Scientist: The target is holo-[acyl-carrier-protein] synthase from Bacillota: MIKGIGVDICDLRRLNHLDQLAKKILHVDEFSLYLSKGNDKAKREFVGGRFAVKEAFVKAAGYKSFKEICCLNDKNGKPYIKDEPCHVSISHENHYAVAFVVIENNDPNQ

The starting design is an 88-residue minibinder: GEEKEIEVIAKLLKSPLIIANLFTSVLLANGMDSEEDEKFEEKFEKLMKEASKDESKREELVEAGKEFLEYAKKKGYKGLTKKNVFKN

The predicted pose of the binder on its target:
């Protein structure tokens, strides 16, 4: 059963002061990934994508501090949010990142 | 102009979502790393959490949002636009 859904679109051109922004919104494990990006374009896409995920998550699940939302990639490259019962999809095109988050009720008695 | 957009934003700061959008719009545009910025961040995290659980706390969050808007305006922060604040 779907408990909530959220979508967000981030215009990457809005993002200024990427290192400062990353320090404020990224979980420590996400920040490690951010630092591993090889160029500014990849860093901007990463931060914008994670911003969109966190906005979508809050819309779907209710308020949570962005630094506490930890979106990683599994062995197949699929994004997921650590310790949350949700599905995540991220797409990039031109100057935009879009994220969808679906929260599922996994209660077997429903 | 910019002053007119800020006046519209001030009139419409009525929901937790809009206030969150105001804060994140300014954060995205400016980075916000001063000690006073941090005080607002802590205040908003606390108030957003409280208001999500208790609707009676909504008015306090709205007042904090108005205080932040005036602060951001005074500091010359970018991101105070209707497009970004009322996004959804």
């Amino acid at each position: 059963m779907i408990k909530g859904i959220g979508v967000d679109i981030c215009d990457l051109r809005r993002l200024n002061h990427l290192d400062q922004l990353a320090k404020k919104i990224l979980h420590v494990d996400e920040f490690s990934l951010y630092l591993s990006k090889g160029n500014d374009k990849a860093k901007r896409e990463f931060v914008g994508g994670r911003f969109a995920v966190k906005e979508a998550f809050v819309k779907a699940a209710g308020y949570k501090s962005f630094k506490e939302i930890c979106c990683l990639n599994d062995k197949n490259g699929k994004p997921y949010i650590k310790d949350e019962p949700c599905h995540v999809s991220i797409s990039h095109e031109n100057h935009y990142a879009v994220a969808f988050v679906v929260i599922e009720n996994n209660d077997p008695n429903q | 102009g910019e002053e007119k957009e800020i006046e519209v934003i001030a009139k419409l700061l009525k929901s937790p979502l809009i206030i969150a959008n105001l804060f994140t719009s300014v954060l995205l545009a400016n980075g916000m790393d001063s000690e006073e910025d941090e005080k607002f961040e802590e205040k908003f995290e606390k108030l957003m959490k409280e208001a999500s659980k208790d609707e009676s706390k909504r008015e306090e969050l709205v007042e904090a949002g108005k205080e932040f808007l005036e602060y951001a305006k005074k500091k010359g922060y970018k991101g105070l636009t209707k497009k970004n604040v009322f996004k959804n």

How does it sit?

Colleague: The structures and binding changes here are all computed, not measured. On the binder's second helix, L28 rests against the target's L15, L21 and F51, L27 against its L21 and K24, and T24 touches its F51 and hydrogen-bonds to its E55. On the third helix, E41 forms a salt bridge with target K24, E45 hydrogen-bonds to target S65, and M48 and K49 lie against target Y63. In the binder's tail, K87 pairs with target D8.

Scientist: What is the expected affinity change for M48F?

Colleague: A large decrease. Methionine lies against target Y63, but with phenylalanine the binder has no reliable placement. A rigid ring may fit this arrangement less easily than a flexible chain.

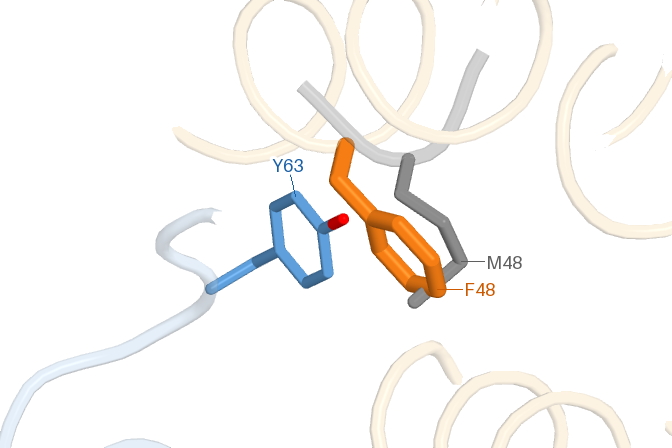
M48F beside target Y63, with the old side chain gray, the new one orange and target residues blue. Each close-up shows one of several predicted models, with close polar atoms joined by dashes; a bond that most other predictions lack is treated as absent in the text.

Scientist: Is E70K predicted to bind worse than the parent, our best design so far?

Colleague: Yes, far worse. E70, on the binder's fourth helix, has no lasting target contact, yet reversing its charge leaves the pose uncertain. The contacts don't explain why.

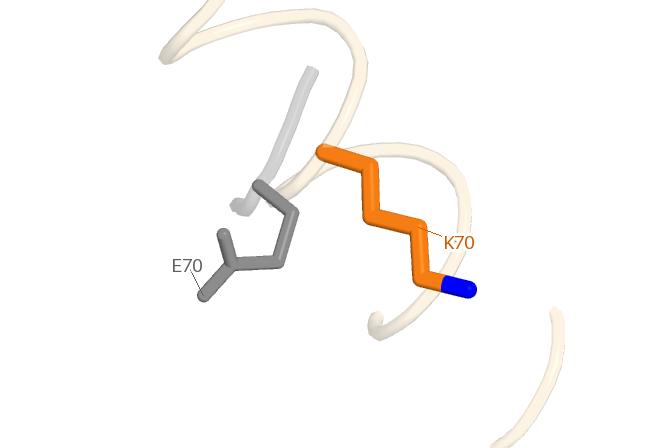
E70K laid onto the earlier pose, with no target residue close enough to draw.

Scientist: Is L28S a predicted upgrade?

Colleague: No, a large downgrade. Leucine nestles among target L15, L21 and F51, while serine yields no dependable pose. It is probably too small and polar for that hydrophobic patch.

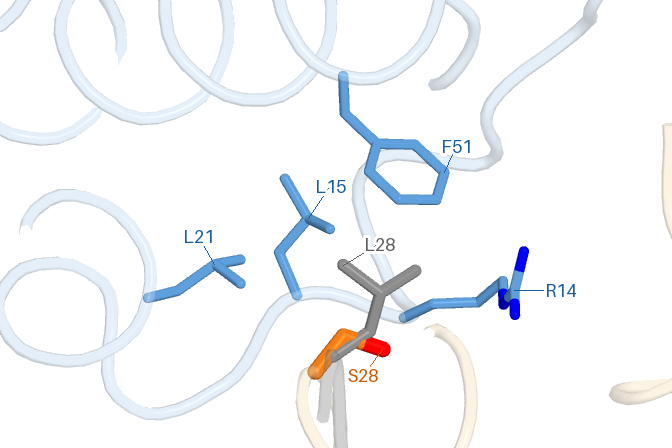
L28S laid onto the earlier pose, with target R14, L15, L21 and F51.

Scientist: For modelled binding, is A29L an upgrade or a downgrade?

Colleague: A downgrade. The alanine's backbone, in the second helix, hydrogen-bonds to target N16. With leucine the placement becomes doubtful, perhaps through crowding.

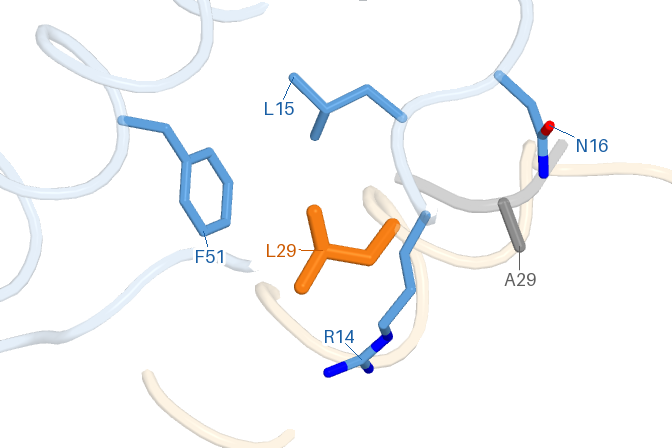
A29L with target R14, L15, N16 and F51.

Scientist: How would you classify A20E's effect on predicted affinity?

Colleague: Enhancing, so it becomes the parent. Alanine at this second-helix position has no regular partner. Glutamate sits near target E55, and like charges should repel, so the contacts leave the gain unexplained.

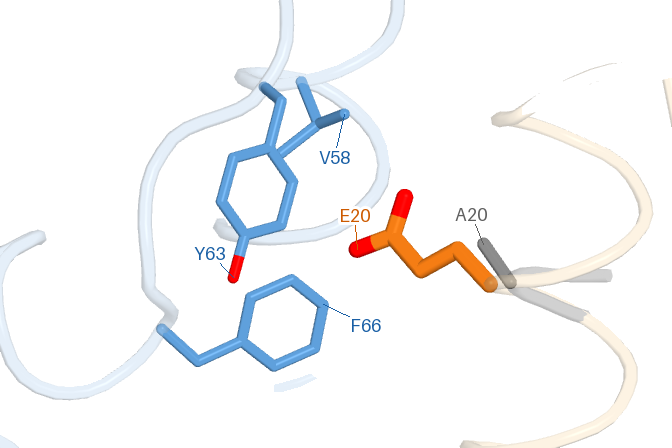
A20E with target V58, Y63 and F66.

Scientist: Hypothetically, would E42K/E45I make binding worse or better?

Colleague: Far worse, by prediction. On the parent's third helix, E42 has no stable target contact, while E45 hydrogen-bonds to target Y63 and S65. This design can't be placed reliably. Losing those bonds may matter, but the mutations can't be separated here.

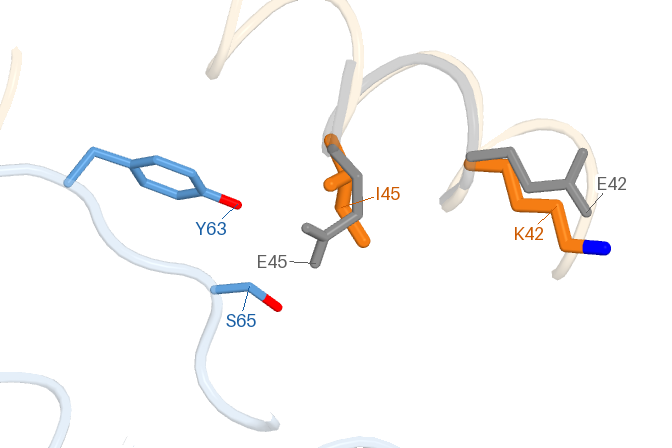
E42K/E45I laid onto the earlier pose, with target Y63 and S65.

Scientist: What affinity change is expected from L28M?

Colleague: An increase, and it is carried forward. Methionine keeps leucine's contacts with target L15, L21 and F51, adds R14 and gives up a backbone bond to N16. The binder shifts: its P16 meets target Y63, its L17 meets target V58 and F66, and its E20 leaves target E55. Binder T24 loses target F51, and A29 its bond to target N16. Methionine's flexibility may permit this reseating.

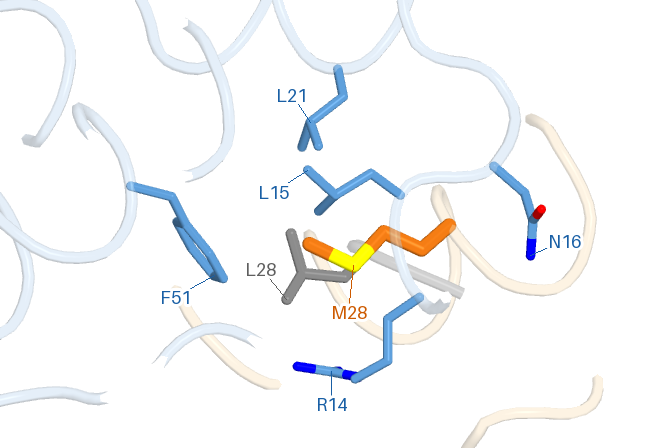
L28M with target R14, L15, N16, L21 and F51.

Scientist: Is modelled binding worse after L12K/M48F?

Colleague: No, better, and both mutations join the parent. Position 12, on the first helix, has no persistent target contact either way, and position 48 only grazes target Y63 and S65 before and after. That doesn't explain the gain, and neither mutation can take sole credit. M48F alone hurt the starting design, so context appears to matter.

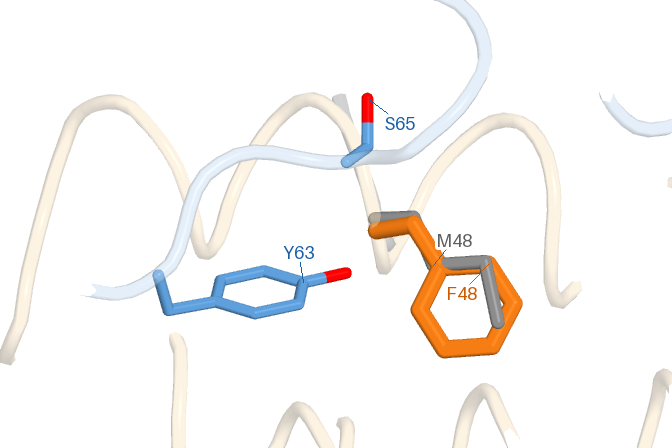
M48F with target Y63 and S65.

Scientist: Does A29Y/S52L come out as an upgrade?

Colleague: No, a steep predicted downgrade. A29 only brushes target H17, whereas tyrosine lies against target R14 and hydrogen-bonds to it. On the third helix, leucine trades serine's bond to the target's S65 backbone for contact with Y63. The pose moves, and binder P16 and L17 lose their partners, which may outweigh the new contacts.

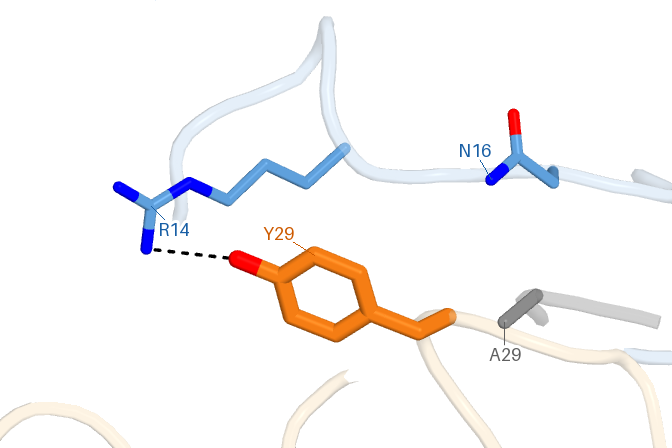
A29Y with target R14 and N16.

Scientist: Upgrade or downgrade for E20I?

Colleague: A large downgrade in computed binding. In the parent's present pose, E20 hydrogen-bonds to target Y63 and the backbone of F66. Isoleucine touches Y63, but its side chain can make neither bond. The binder shifts, with P16 and L17 losing their former contacts, so those bonds probably help seat the helix.

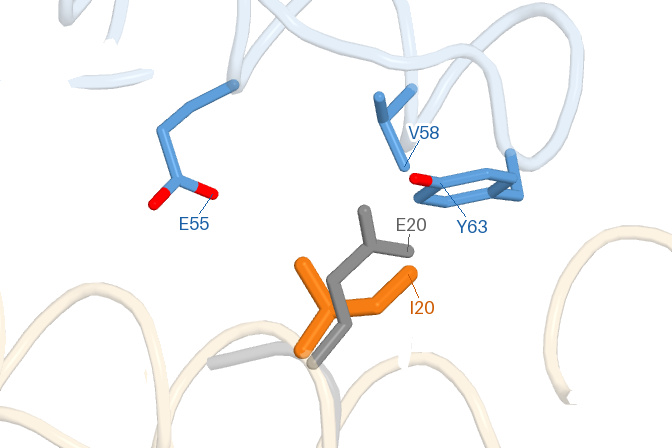
E20I with target E55, V58 and Y63, the old binder laid onto the new pose.

Scientist: Is M28Q enhancing, neutral or detrimental for predicted affinity?

Colleague: Strongly detrimental. Glutamine keeps target L15 and L21 and hydrogen-bonds to N16, but loses R14 and F51. Some of the binder's tail contacts go too. An amide seems a poor substitute for methionine on this greasy patch, despite the similar length.

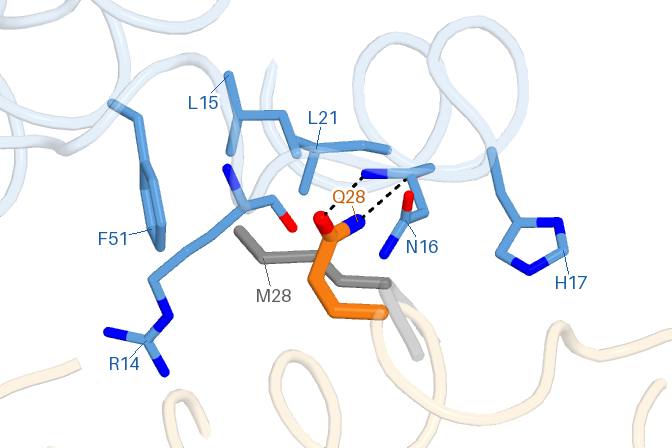
M28Q with target R14, L15, N16, H17, L21 and F51.

Scientist: Would S52E be expected to bind worse or better?

Colleague: Much worse. Serine's hydrogen bond to the target's S65 backbone gives way to contact with K64, without a salt bridge. A short hydroxyl likely suits that backbone better than a long carboxylate does.

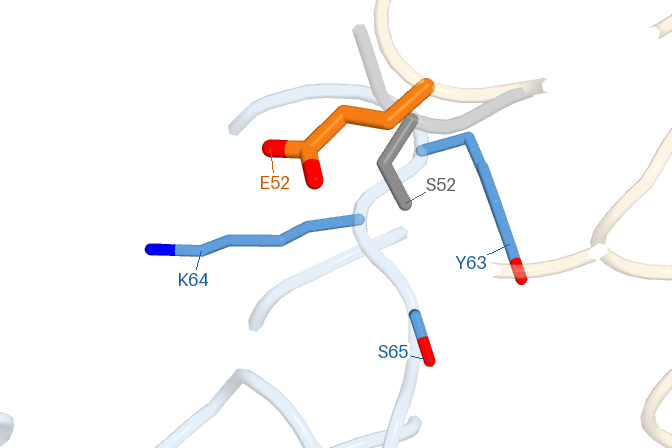
S52E with target Y63, K64 and S65.

Scientist: What is the expected affinity change for K4E/N88Q?

Colleague: None to speak of, so the parent stays. Position 4, on the first helix, has no consistent target contact in either form. The binder's last residue loses a backbone hydrogen bond to target K59, apparently at little cost.

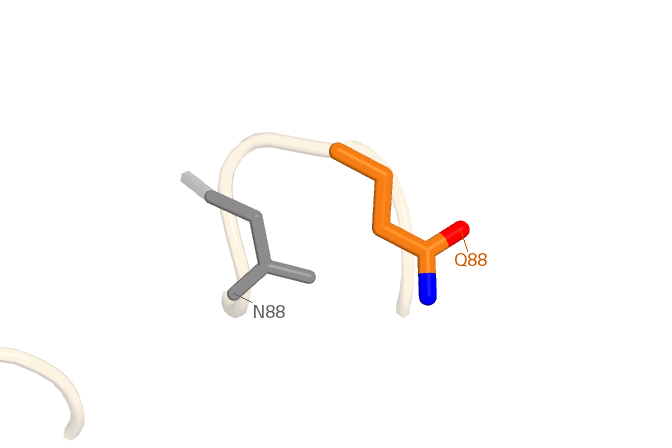
N88Q, the old binder laid onto the new pose, with no target residue near enough to draw.

Scientist: Is N21Y predicted to be a worse binder than the parent?

Colleague: Yes, worse. This second-helix asparagine hydrogen-bonds to target E55, whereas tyrosine leans on E55 and F66. Binder E45 gains packing against target K67, but binder N84 loses target R14. The added packing seems not to repay the lost bonds.

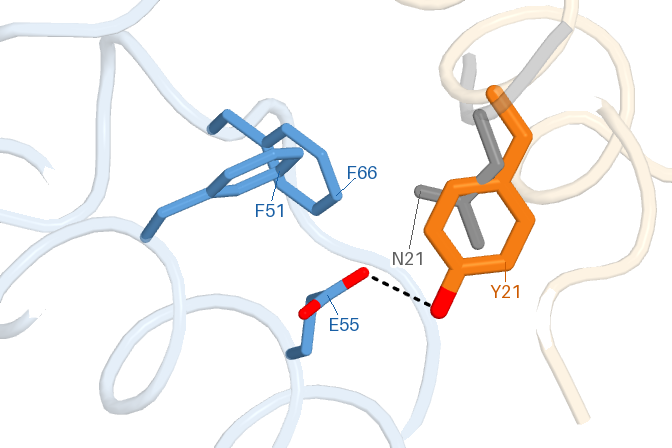
N21Y with target F51, E55 and F66.

Scientist: Is E45I on its own an upgrade?

Colleague: No, a major downgrade in modelled binding. In this parent, E45 forms a salt bridge with target K67, which isoleucine scarcely reaches. Binder K87 also loses contact with target I9 and E55. The charge pair probably matters.

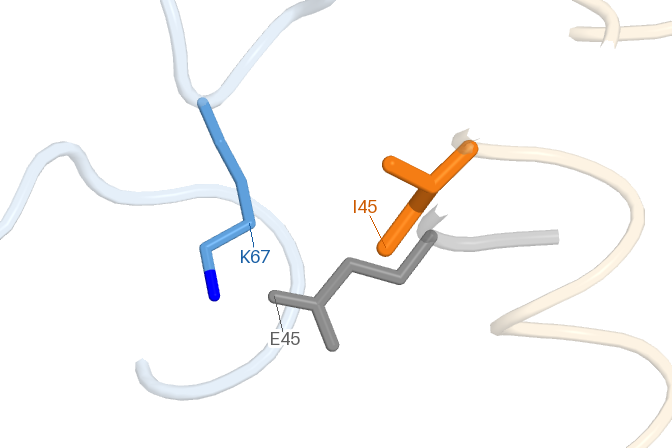
E45I with target K67.

Scientist: For predicted binding, is L17K an upgrade or a downgrade?

Colleague: A big downgrade. Leucine covers target V58 and F66. Lysine instead forms a salt bridge with target E55, and binder N21 loses its bond to that glutamate. The new pair may cost more than it brings.

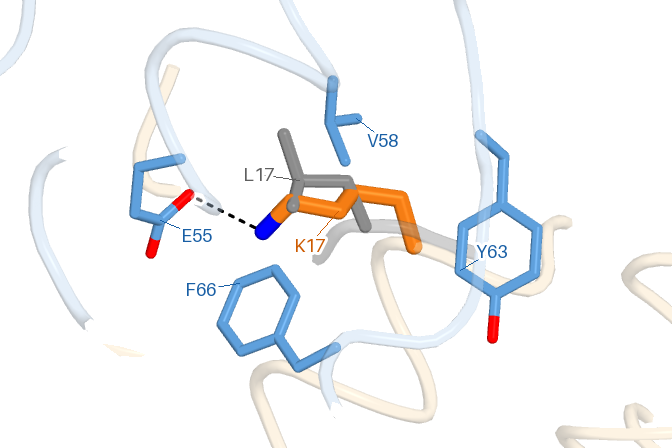
L17K with target E55, V58, Y63 and F66.

Scientist: How would you class the computed effect of S25T?

Colleague: Neutral, and it isn't kept. This second-helix serine just skims target R14, while threonine hydrogen-bonds to it. Binder A51 and S52 also gain contacts with target Y63 and E68, respectively. Extra contacts need not improve a design.

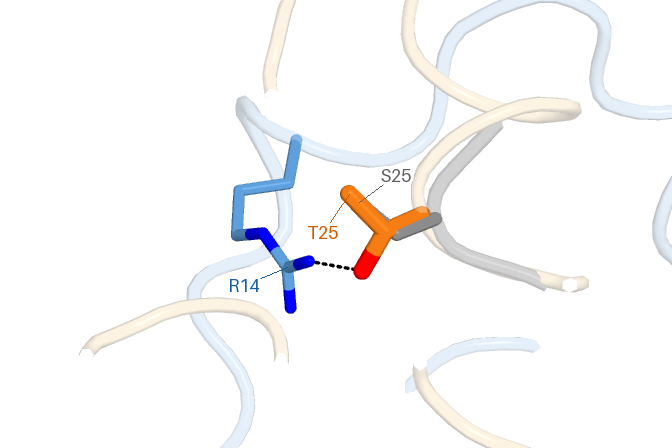
S25T with target R14.

Scientist: Hypothetically, would M28I bind worse or better?

Colleague: Far worse, the prediction says. Isoleucine still meets target R14, L15, L21 and F51, and regains the backbone bond to N16. But the pose shifts, binder P16 and L17 lose their contacts, and E20 again approaches target E55. A branched side chain may disfavor the seating that methionine allows.

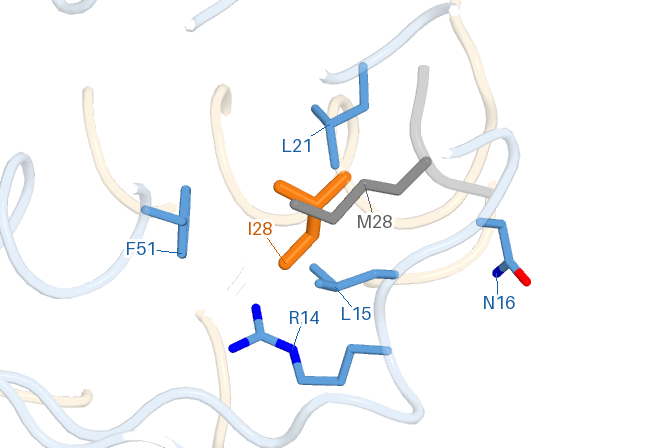
M28I with target R14, L15, N16, L21 and F51.

Scientist: What change in affinity is expected for L17R?

Colleague: Hardly any, so the parent stands. Arginine keeps target V58 but loses F66, while binder K87 gains target F51. Positive charge alone therefore can't explain the lysine result. Keeping V58 covered and leaving binder N21 undisturbed may make the difference.

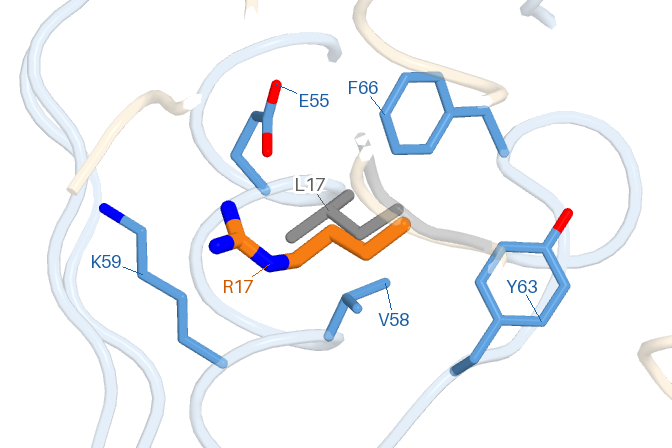
L17R with target E55, V58, K59, Y63 and F66.

Scientist: Which design is best overall?

Colleague: The one carrying L12K/A20E/L28M/M48F. It is predicted to bind far better than the start, with a confidently modelled interface. Its sequence is: GEEKEIEVIAKKLKSPLIIENLFTSVLMANGMDSEEDEKFEEKFEKLFKEASKDESKREELVEAGKEFLEYAKKKGYKGLTKKNVFKN

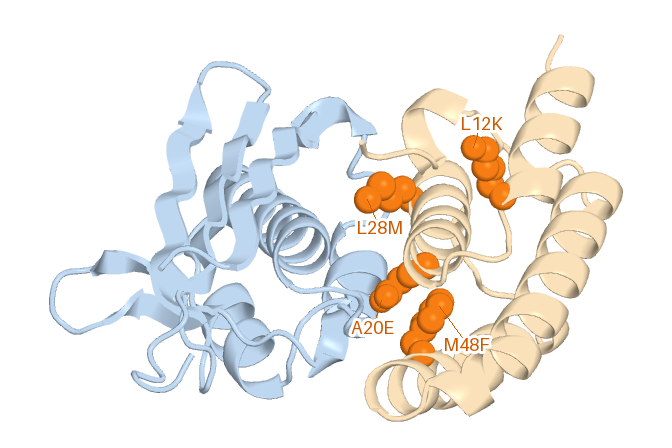
The final complex, with the target pale blue, the binder pale orange and side chains that differ from the start as orange spheres.

Scientist: So what does this target want from a binder?

Colleague: The predictions favor a second helix with nonpolar side chains near both ends: flexible methionine at 28 against target R14, L15, L21 and F51, and P16 and L17 against target Y63, V58 and F66, though arginine is tolerated at 17. Between them they favor hydrogen bonders, with glutamate at 20 for target Y63 and the F66 backbone, and asparagine at 21 for target E55. On the third helix they favor an acid at 45 facing target K67 and a small hydroxyl at 52 for the target's S65 backbone. Binder L27, E41 and K87 also form part of the interface, though alternatives are untested.

They disfavor polar side chains or isoleucine at 28, lysine at 17, probably bulk at 29, and trading the polar bonds at 20, 21, 45 or 52 for packing alone.